# Reading a Helical Interface on an MCM C-terminal Domain

The surface in front of us is mostly helical: a strip of acidic side chains, a small nonpolar patch beside it, and a loop at one end. It belongs to our target, the C-terminal domain of a minichromosome maintenance (MCM) protein from Thermoprotei, a family best known for the helicase that unwinds DNA for replication. Over it lies a 92-residue minibinder. Every structure and every outcome you will hear about was computed, and none was measured at the bench.

Target sequence: MEEAVELARSELENFLATRVSRRYRLVLKLLAQGVREWGRLKRALEDAEGRELSDRVLHEILHQLRNHSIVDEENNFTDPVVRRAALRL

Starting design: SSDPAARREAERRLARAVAYFLRRTRGLPPKAQYNLSQVLFQLAERLLGGELGPEELVALVVRLLRRNGASEAEVRRYRRNVREFLARRAAQ

Structure prediction before any mutation:
């Protein structure tokens, strides 16, 4: 189990390396905590940046997470080990 | 490390990671499979890279994949992904 979480955390870090890491980390942590609703995710991003953000920002983040099978269409993690790794980001 | 007990423990840790890798990778698109193959190889390097070179590390992971029931297509995919990773790293 611990080796699996370590591998999943490395998977997430490698995914993050080519992206706007701060935004992705926040969304991943919120999703792992069970915050899946659009308005709550959008507000959290805007609060963290101190400004309004276009819907396109969150839309792209969720699109990338789905394309990499990190989350499903309902914003649940596809793998509970990955969820546990996301809590440690 | 020349300690046989430490070597066996590192191999057991790698085997557990390989078991998870195989389960996880079967649902992933190609880019994510490449990403996960890279991080598995890097874990093997971290655990055993002081005693084994890259080809020996790949051979060990392949043996562990087969032990866990990987198909030959899955083995070939892992080899291909790691070969590409190593080629990119060497080109830097």

Two binder helices did most of the work in the starting model. Helix 1 set arginines against target Glu3, Glu6, Glu11 and Asp79, while helix 2 laid leucines and a valine near target Leu7 and Ser10. Each candidate below altered the working design, meaning the best one so far.

## The charged strip, from Glu3 to Asp79

The first candidate carried Arg16Met + Arg23Gln + Arg24Gln, all on binder helix 1. The set was predicted to be severely harmful, so the working design stayed put. Arg16 had paired with target Glu3, Arg23 with Asp79, and Arg24 with Glu11. The new complex could not be placed with confidence, so its contacts are unknown. The likely reason is the loss of three positive charges facing acids.

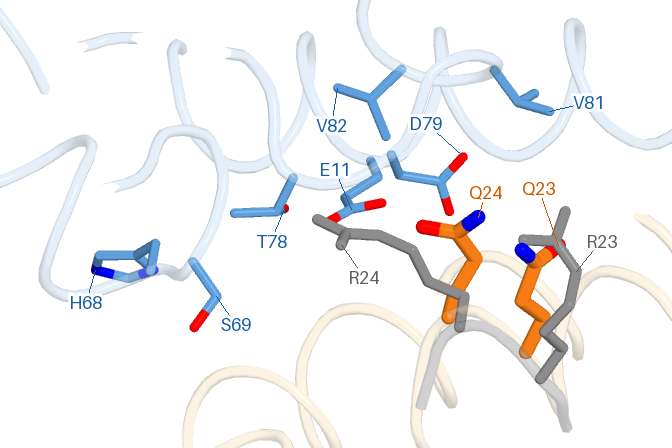
Binder swaps Arg24Gln and Arg23Gln near target Glu11, Asp79 and Val82, with the old side chains gray, the new ones orange, the target's residues blue, and the variant laid onto the earlier pose. These views use one predicted model apiece and draw its polar contacts as dashes; only those that persist from model to model count as bonds in the text.

Next came Arg24His + Val39Tyr, one swap on each helix. Together they were predicted to be very harmful, and neither was kept. Arg24 had also hydrogen-bonded to the backbone of target Ser69, and Val39 had rested against Leu7, Ser10 and Asn14. No reliable new pose emerged. Histidine is shorter than arginine and usually less charged, which may have weakened the link to Glu11.

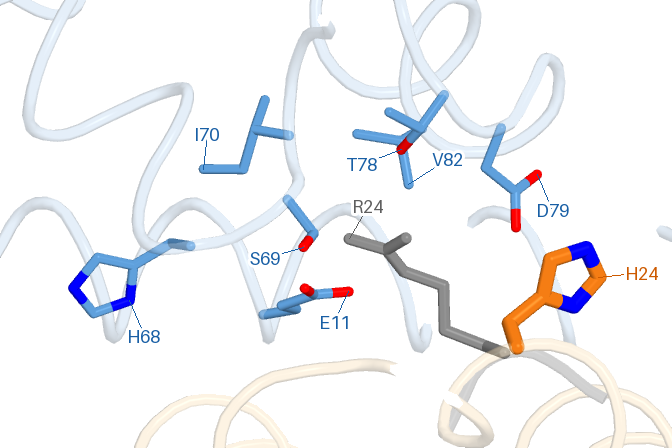
Binder swap Arg24His near target Glu11, Ser69 and Asp79, laid onto the earlier pose.

Lys31Glu + Arg46Glu reversed two charges on helix 2. This candidate was predicted to be harmful, though less drastically than the first two, and was set aside. Lys31 had covered target His68 despite lying close to the like-charged Arg19; Glu31 hardly met His68. Arg46 had paired with Glu6, and Glu46 made no lasting contact. Repulsion between Glu46 and Glu6 is a plausible cause.

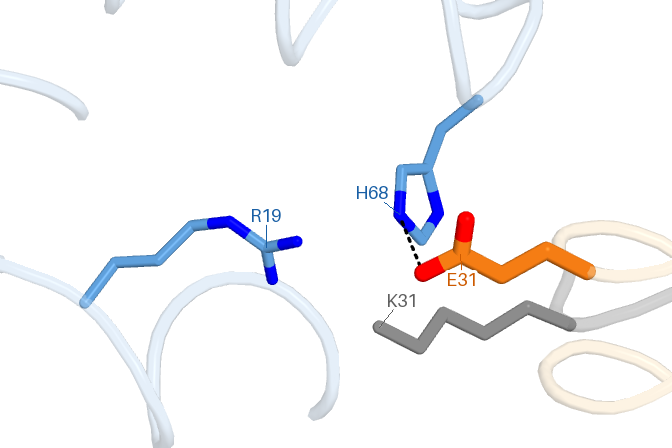
Binder swap Lys31Glu beside target Arg19 and His68.

## The middle of helix 2, over Leu7 and Asn14

The following candidate joined Leu28Arg, in a loop, to Leu36Ile + Gln38Glu on helix 2. Its prediction was strongly harmful, and the working design did not change. Leu36 had sat against target Leu7 and Glu11, while Leu28 and Gln38 made only marginal contacts. The new pose was too uncertain to read. Glu38 did add negative charge to an already acidic neighborhood, a possible part of the trouble.

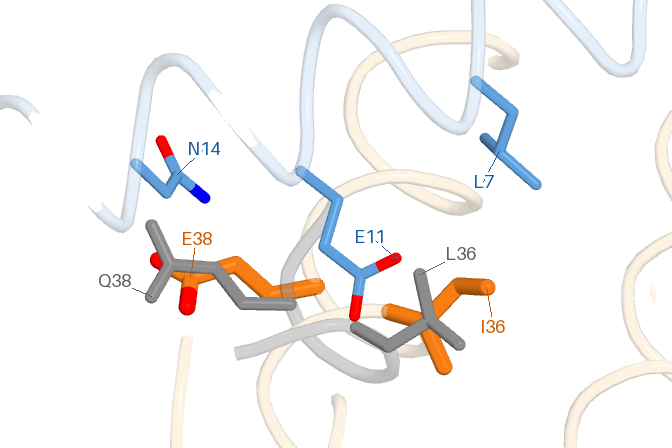
Binder swaps Leu36Ile and Gln38Glu near target Leu7, Glu11 and Asn14.

Arg24Ile + Leu36Lys + Gln38Arg then moved charge from helix 1 to helix 2. Again the combination was predicted to be highly harmful and was dropped. Ile24 could not replace Arg24's salt bridge to Glu11, and Lys36 put a charge where leucine had met Leu7. That exchange of polarity probably hurt, although the model was unsure of the pose.

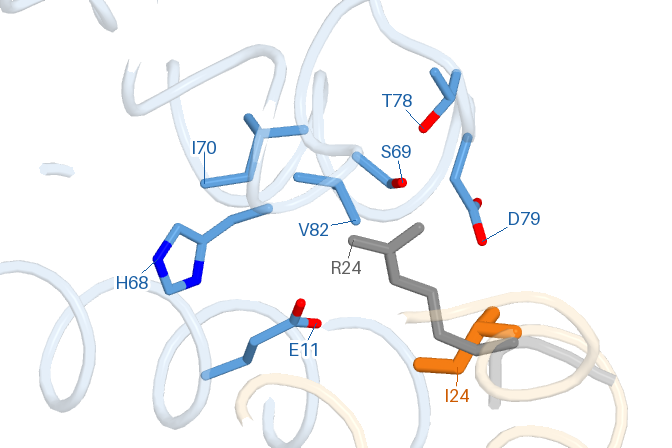
Binder swap Arg24Ile near target Glu11, Ser69 and Asp79, laid onto the earlier pose.

With Leu36Asp + Gln38Glu + Leu40Ala, all three swaps fell on helix 2. They were predicted to be deeply harmful, leaving the working design intact. Leu36 and Leu40 had both touched target Leu7. Aspartate is polar and alanine small, so the likely cost was nonpolar cover; where the new side chains went could not be judged.

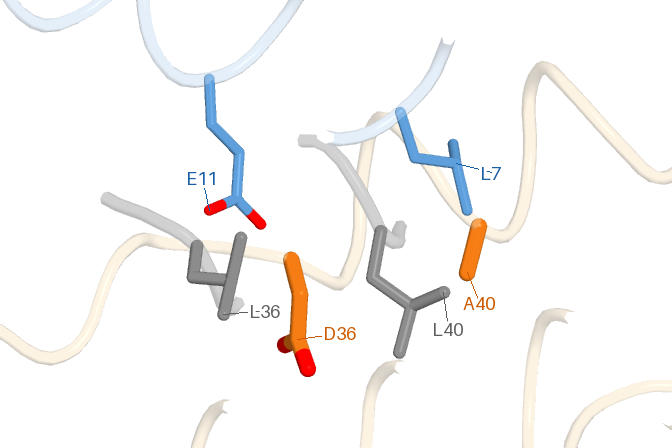
Binder swaps Leu36Asp and Leu40Ala near target Leu7 and Glu11.

Arg13Val + Leu36Glu + Val39Ile was the next set, spanning both helices. A large harmful effect was predicted, so nothing carried forward. Arg13 had bridged target Glu3 and Glu6, a role uncharged valine cannot fill, and Glu36 brought a negative charge toward Glu11. Unfavorable charge is the simplest inference, but without a dependable pose the three swaps cannot be separated.

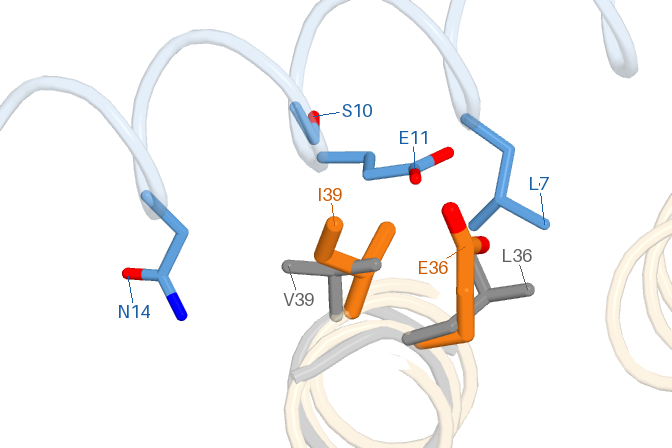
Binder swaps Val39Ile and Leu36Glu near target Leu7, Ser10 and Glu11, laid onto the earlier pose.

Another candidate paired Arg13Met on helix 1 with Asn35Lys + Leu40Gln on helix 2. It too was predicted to be very harmful, and the working design held. Asn35 had hydrogen-bonded to target Asn14 and to the backbone of Glu11; Leu40 had covered Leu7. No trustworthy placement came back. Methionine's missing charge opposite Glu3 and Glu6 is one likely reason.

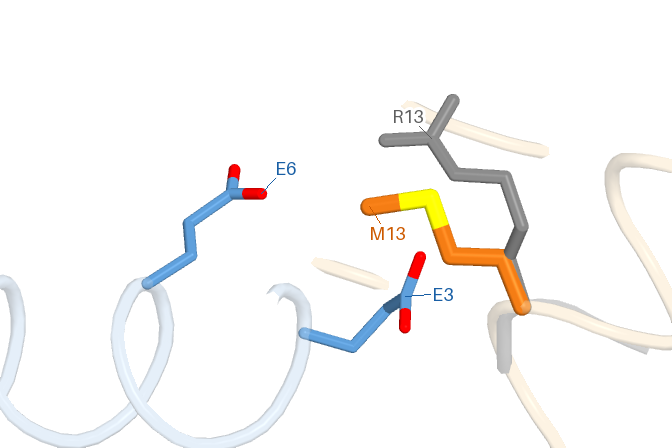
Binder swap Arg13Met near target Glu3 and Glu6, laid onto the earlier pose.

## Between Asp79, His68 and the start of the target

Arg23Leu + Lys31Glu revisited two charged positions. The pair was predicted to be extremely harmful and was not adopted. Leu23 made no steady contact in place of the Asp79 bridge, Glu31 still covered target His68, and Arg24 lost its bond to the Ser69 backbone. Less positive charge near an acidic surface may explain the result, but the shares of the two swaps stay unknown.

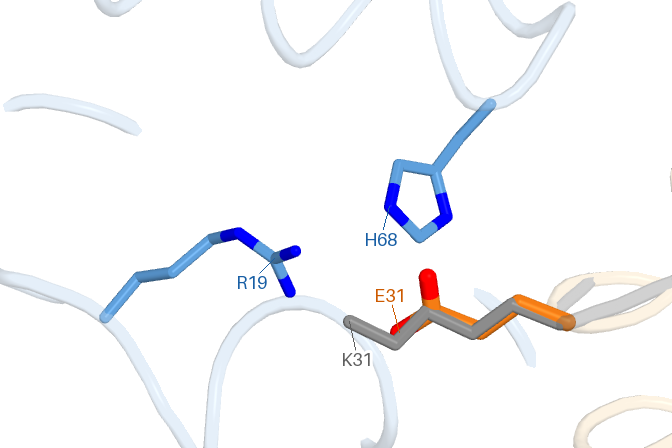
Binder swap Lys31Glu beside target Arg19 and His68.

Arg13Asn + Phe21Ile stayed within helix 1. Substantial harm was predicted, that is, the candidate was predicted to be very harmful, and the working design was retained. Phe21 had only grazed target Leu7, whereas Arg13 had held Glu3 and Glu6. Asparagine is neutral, so losing that attraction is the likelier problem, even though the new pose was unclear.

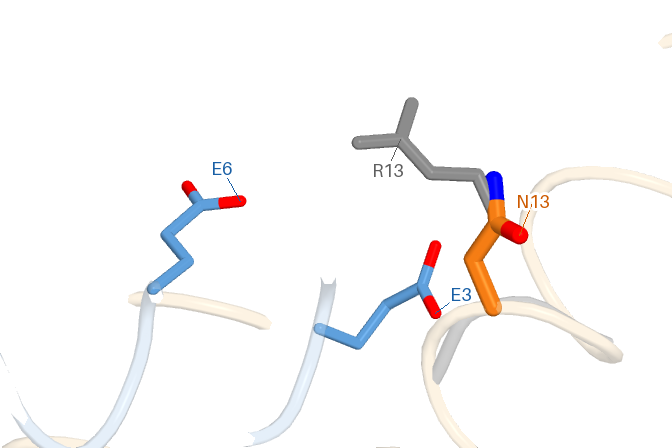
Binder swap Arg13Asn near target Glu3 and Glu6, laid onto the earlier pose.

Then came Tyr20Arg on helix 1 + Phe85Tyr on helix 4. The two were predicted to be very harmful together, and the original residues stayed. Tyr20 had touched target Ala4, Leu7 and Val81 and hydrogen-bonded to Asp79; Phe85 had no steady contact. Arginine's charge probably suits that largely nonpolar pocket poorly, but the model settled on no clear arrangement.

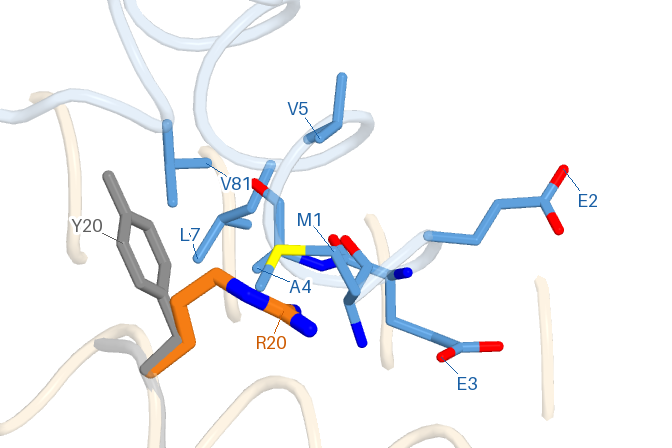
Binder swap Tyr20Arg near target Ala4, Leu7 and Val81, laid onto the earlier pose.

## Small and nonpolar side chains near Glu3 and Ser10

Ala17Leu + Arg23Asn + Val39Ala combined two helix 1 swaps with one on helix 2. This candidate was predicted to be helpful, and all three swaps joined the working design. Leu17 settled against target Glu3 and Leu7, which Ala17 had scarcely reached. Asn23 gave up the Asp79 bridge, while Ala39 kept Ser10, gained Glu11 and lost Leu7 and Asn14. Nearby, the Asn35 backbone and Gln42 both hydrogen-bonded to Asn14. Leucine's extra nonpolar bulk may have helped, but no variant isolated it.

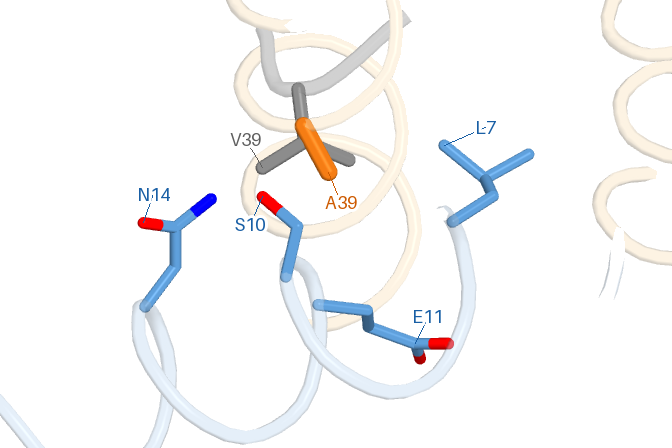
Binder swap Val39Ala near target Leu7, Ser10, Glu11 and Asn14.

Against this updated design, Leu28Tyr + Leu36Phe brought in two aromatic rings. They were predicted to be very harmful and were left out. Tyr28 now met target Ser69, but Phe36 kept Glu11 and lost Leu7. Pro29 also let go of His68, and Leu43 of Glu6. The larger rings may have crowded the interface.

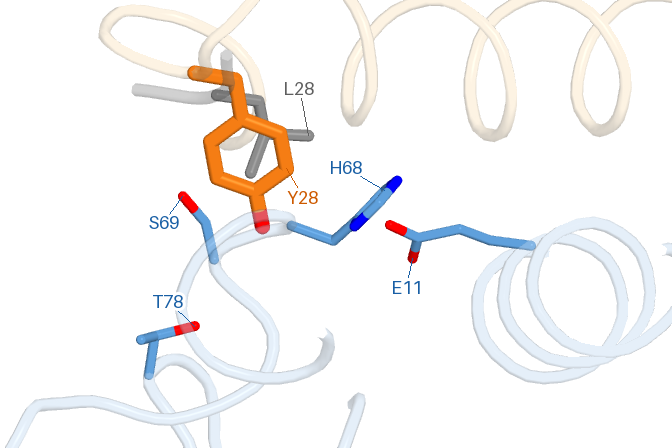
Binder swap Leu28Tyr near target Glu11, His68 and Ser69.

Arg13Tyr + Tyr20His + Leu36Asn touched three established contact positions. The outcome was predicted to be gravely harmful, so the working design remained. Before the change, Arg13 bridged target Glu3 and Glu6, Tyr20 bonded to Asp79, and Leu36 met Leu7. The new positions were unresolved. Tyrosine's lack of positive charge at position 13 offers one reason among several.

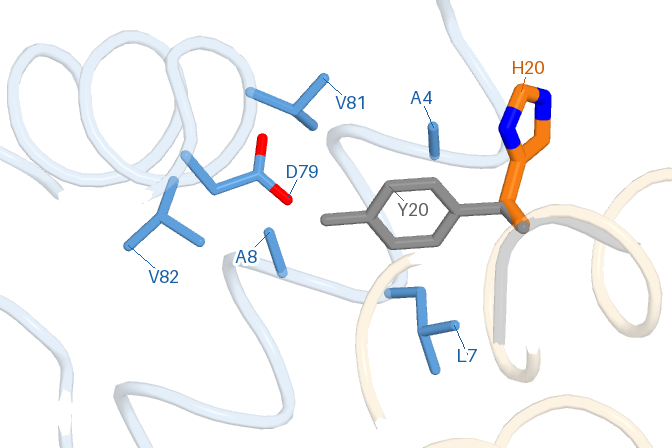
Binder swap Tyr20His near target Leu7, Asp79 and Val81, laid onto the earlier pose.

## Fine fit around Leu7, Asn14 and Glu3

Leu36Ile + Ala39Asn + Leu43Phe kept all its changes on helix 2. It was predicted to be strongly harmful and was discarded. Yet Asn39 gained hydrogen bonds to target Asn14 and the Ser10 backbone, and Phe43 met Glu3 and Glu6. Against that, Ile36 lost Glu11, and Lys31 and Ala32 both lost His68. The contacts do not fully explain so large an effect.

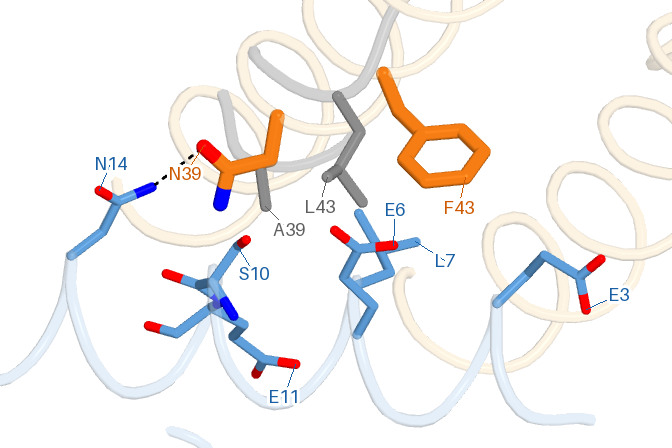
Binder swaps Ala39Asn and Leu43Phe near target Glu6, Leu7, Ser10 and Asn14.

Ala39Val + Gln42Arg put back the starting valine and added a new arginine. Together they were predicted to be very harmful, so Ala39 and Gln42 stayed. Ala39 had met target Ser10 and Glu11, and Gln42 had hydrogen-bonded to Asn14. The new pose was not dependable. Both new side chains are larger, so crowding is possible, although valine had been tolerated in the starting design.

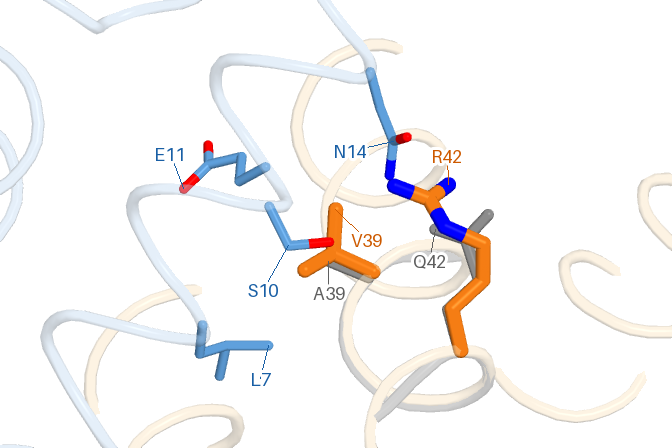
Binder swaps Ala39Val and Gln42Arg near target Ser10, Glu11 and Asn14, laid onto the earlier pose.

Leu17Ile on helix 1 was joined with Pro29Glu in the loop. The prediction was severely harmful, and neither swap was kept. Ile17 held the same target contacts as leucine, Glu3 and Leu7. Glu29, however, lost His68 and only brushed Asn67 and Ser69, while Arg24 lost Val82. Giving up proline's nonpolar surface may have mattered more, but this pairing cannot prove it.

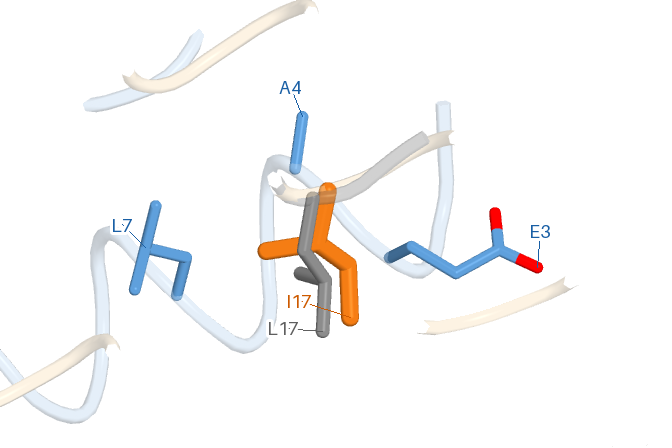
Binder swap Leu17Ile near target Glu3, Ala4 and Leu7.

Leu17Met + Glu84Arg changed helix 1 and helix 4. This pair was predicted to be helpful, and both swaps entered the working design. Met17 kept target Glu3 but gave up Leu7, which Leu40 now covered. Residue 84 had no steady target contact before or after. The contacts therefore explain little of the gain, and the two swaps were never tested apart.

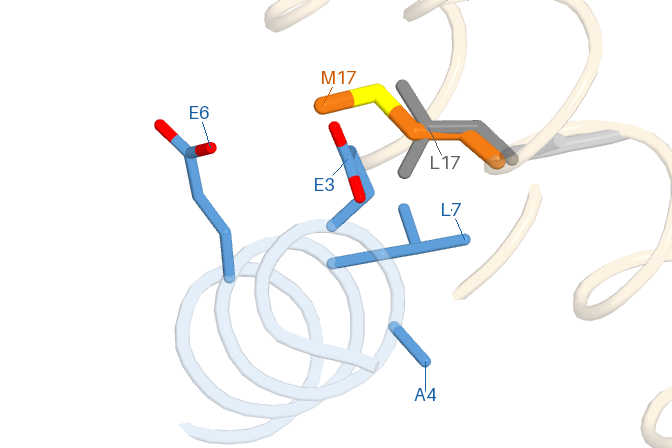
Binder swap Leu17Met near target Glu3, Ala4, Glu6 and Leu7.

That last working design is the overall best. It carries Ala17Met + Arg23Asn + Val39Ala + Glu84Arg and, against the starting design, was predicted to be far more helpful for binding.

Final design: SSDPAARREAERRLARMVAYFLNRTRGLPPKAQYNLSQALFQLAERLLGGELGPEELVALVVRLLRRNGASEAEVRRYRRNVRRFLARRAAQ

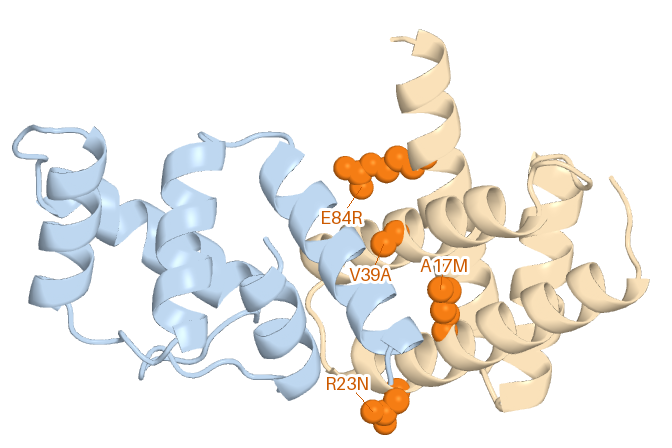
The whole final complex, with the target pale blue, the binder pale orange, and side chains that differ from the start shown as orange spheres.

## What this target wants from a binder

The predictions favor positive charge facing the acidic strip. Arg13, Arg16 and Arg46 serve Glu3 and Glu6, and Arg24 serves Glu11 and Asp79. Every candidate that replaced one of them fared worse, though always alongside other swaps. Arg23 is the exception: asparagine there was compatible with a gain.

Near Leu7, the predictions favor keeping Leu36, Leu40 and Tyr20. Polar, charged, aromatic and even isoleucine replacements at position 36 all came in losing sets. Position 17 seems to accept leucine or methionine, while isoleucine's part in its losing pair is unresolved. Position 39 looks best small, as alanine beside Ser10 and Glu11.

Around Asn14, neutral polar Asn35, Gln38 and Gln42 appear suitable. By the loop, Pro29, Lys31 and Ala32 cover His68, and glutamate at 29 or 31 appeared only in losing candidates.

What to avoid, then, is added negative charge along this surface, lost arginines opposite its acids, and bulky or polar intrusions near Leu7. Since swaps were always tested in company, these remain computed tendencies, worth testing one at a time.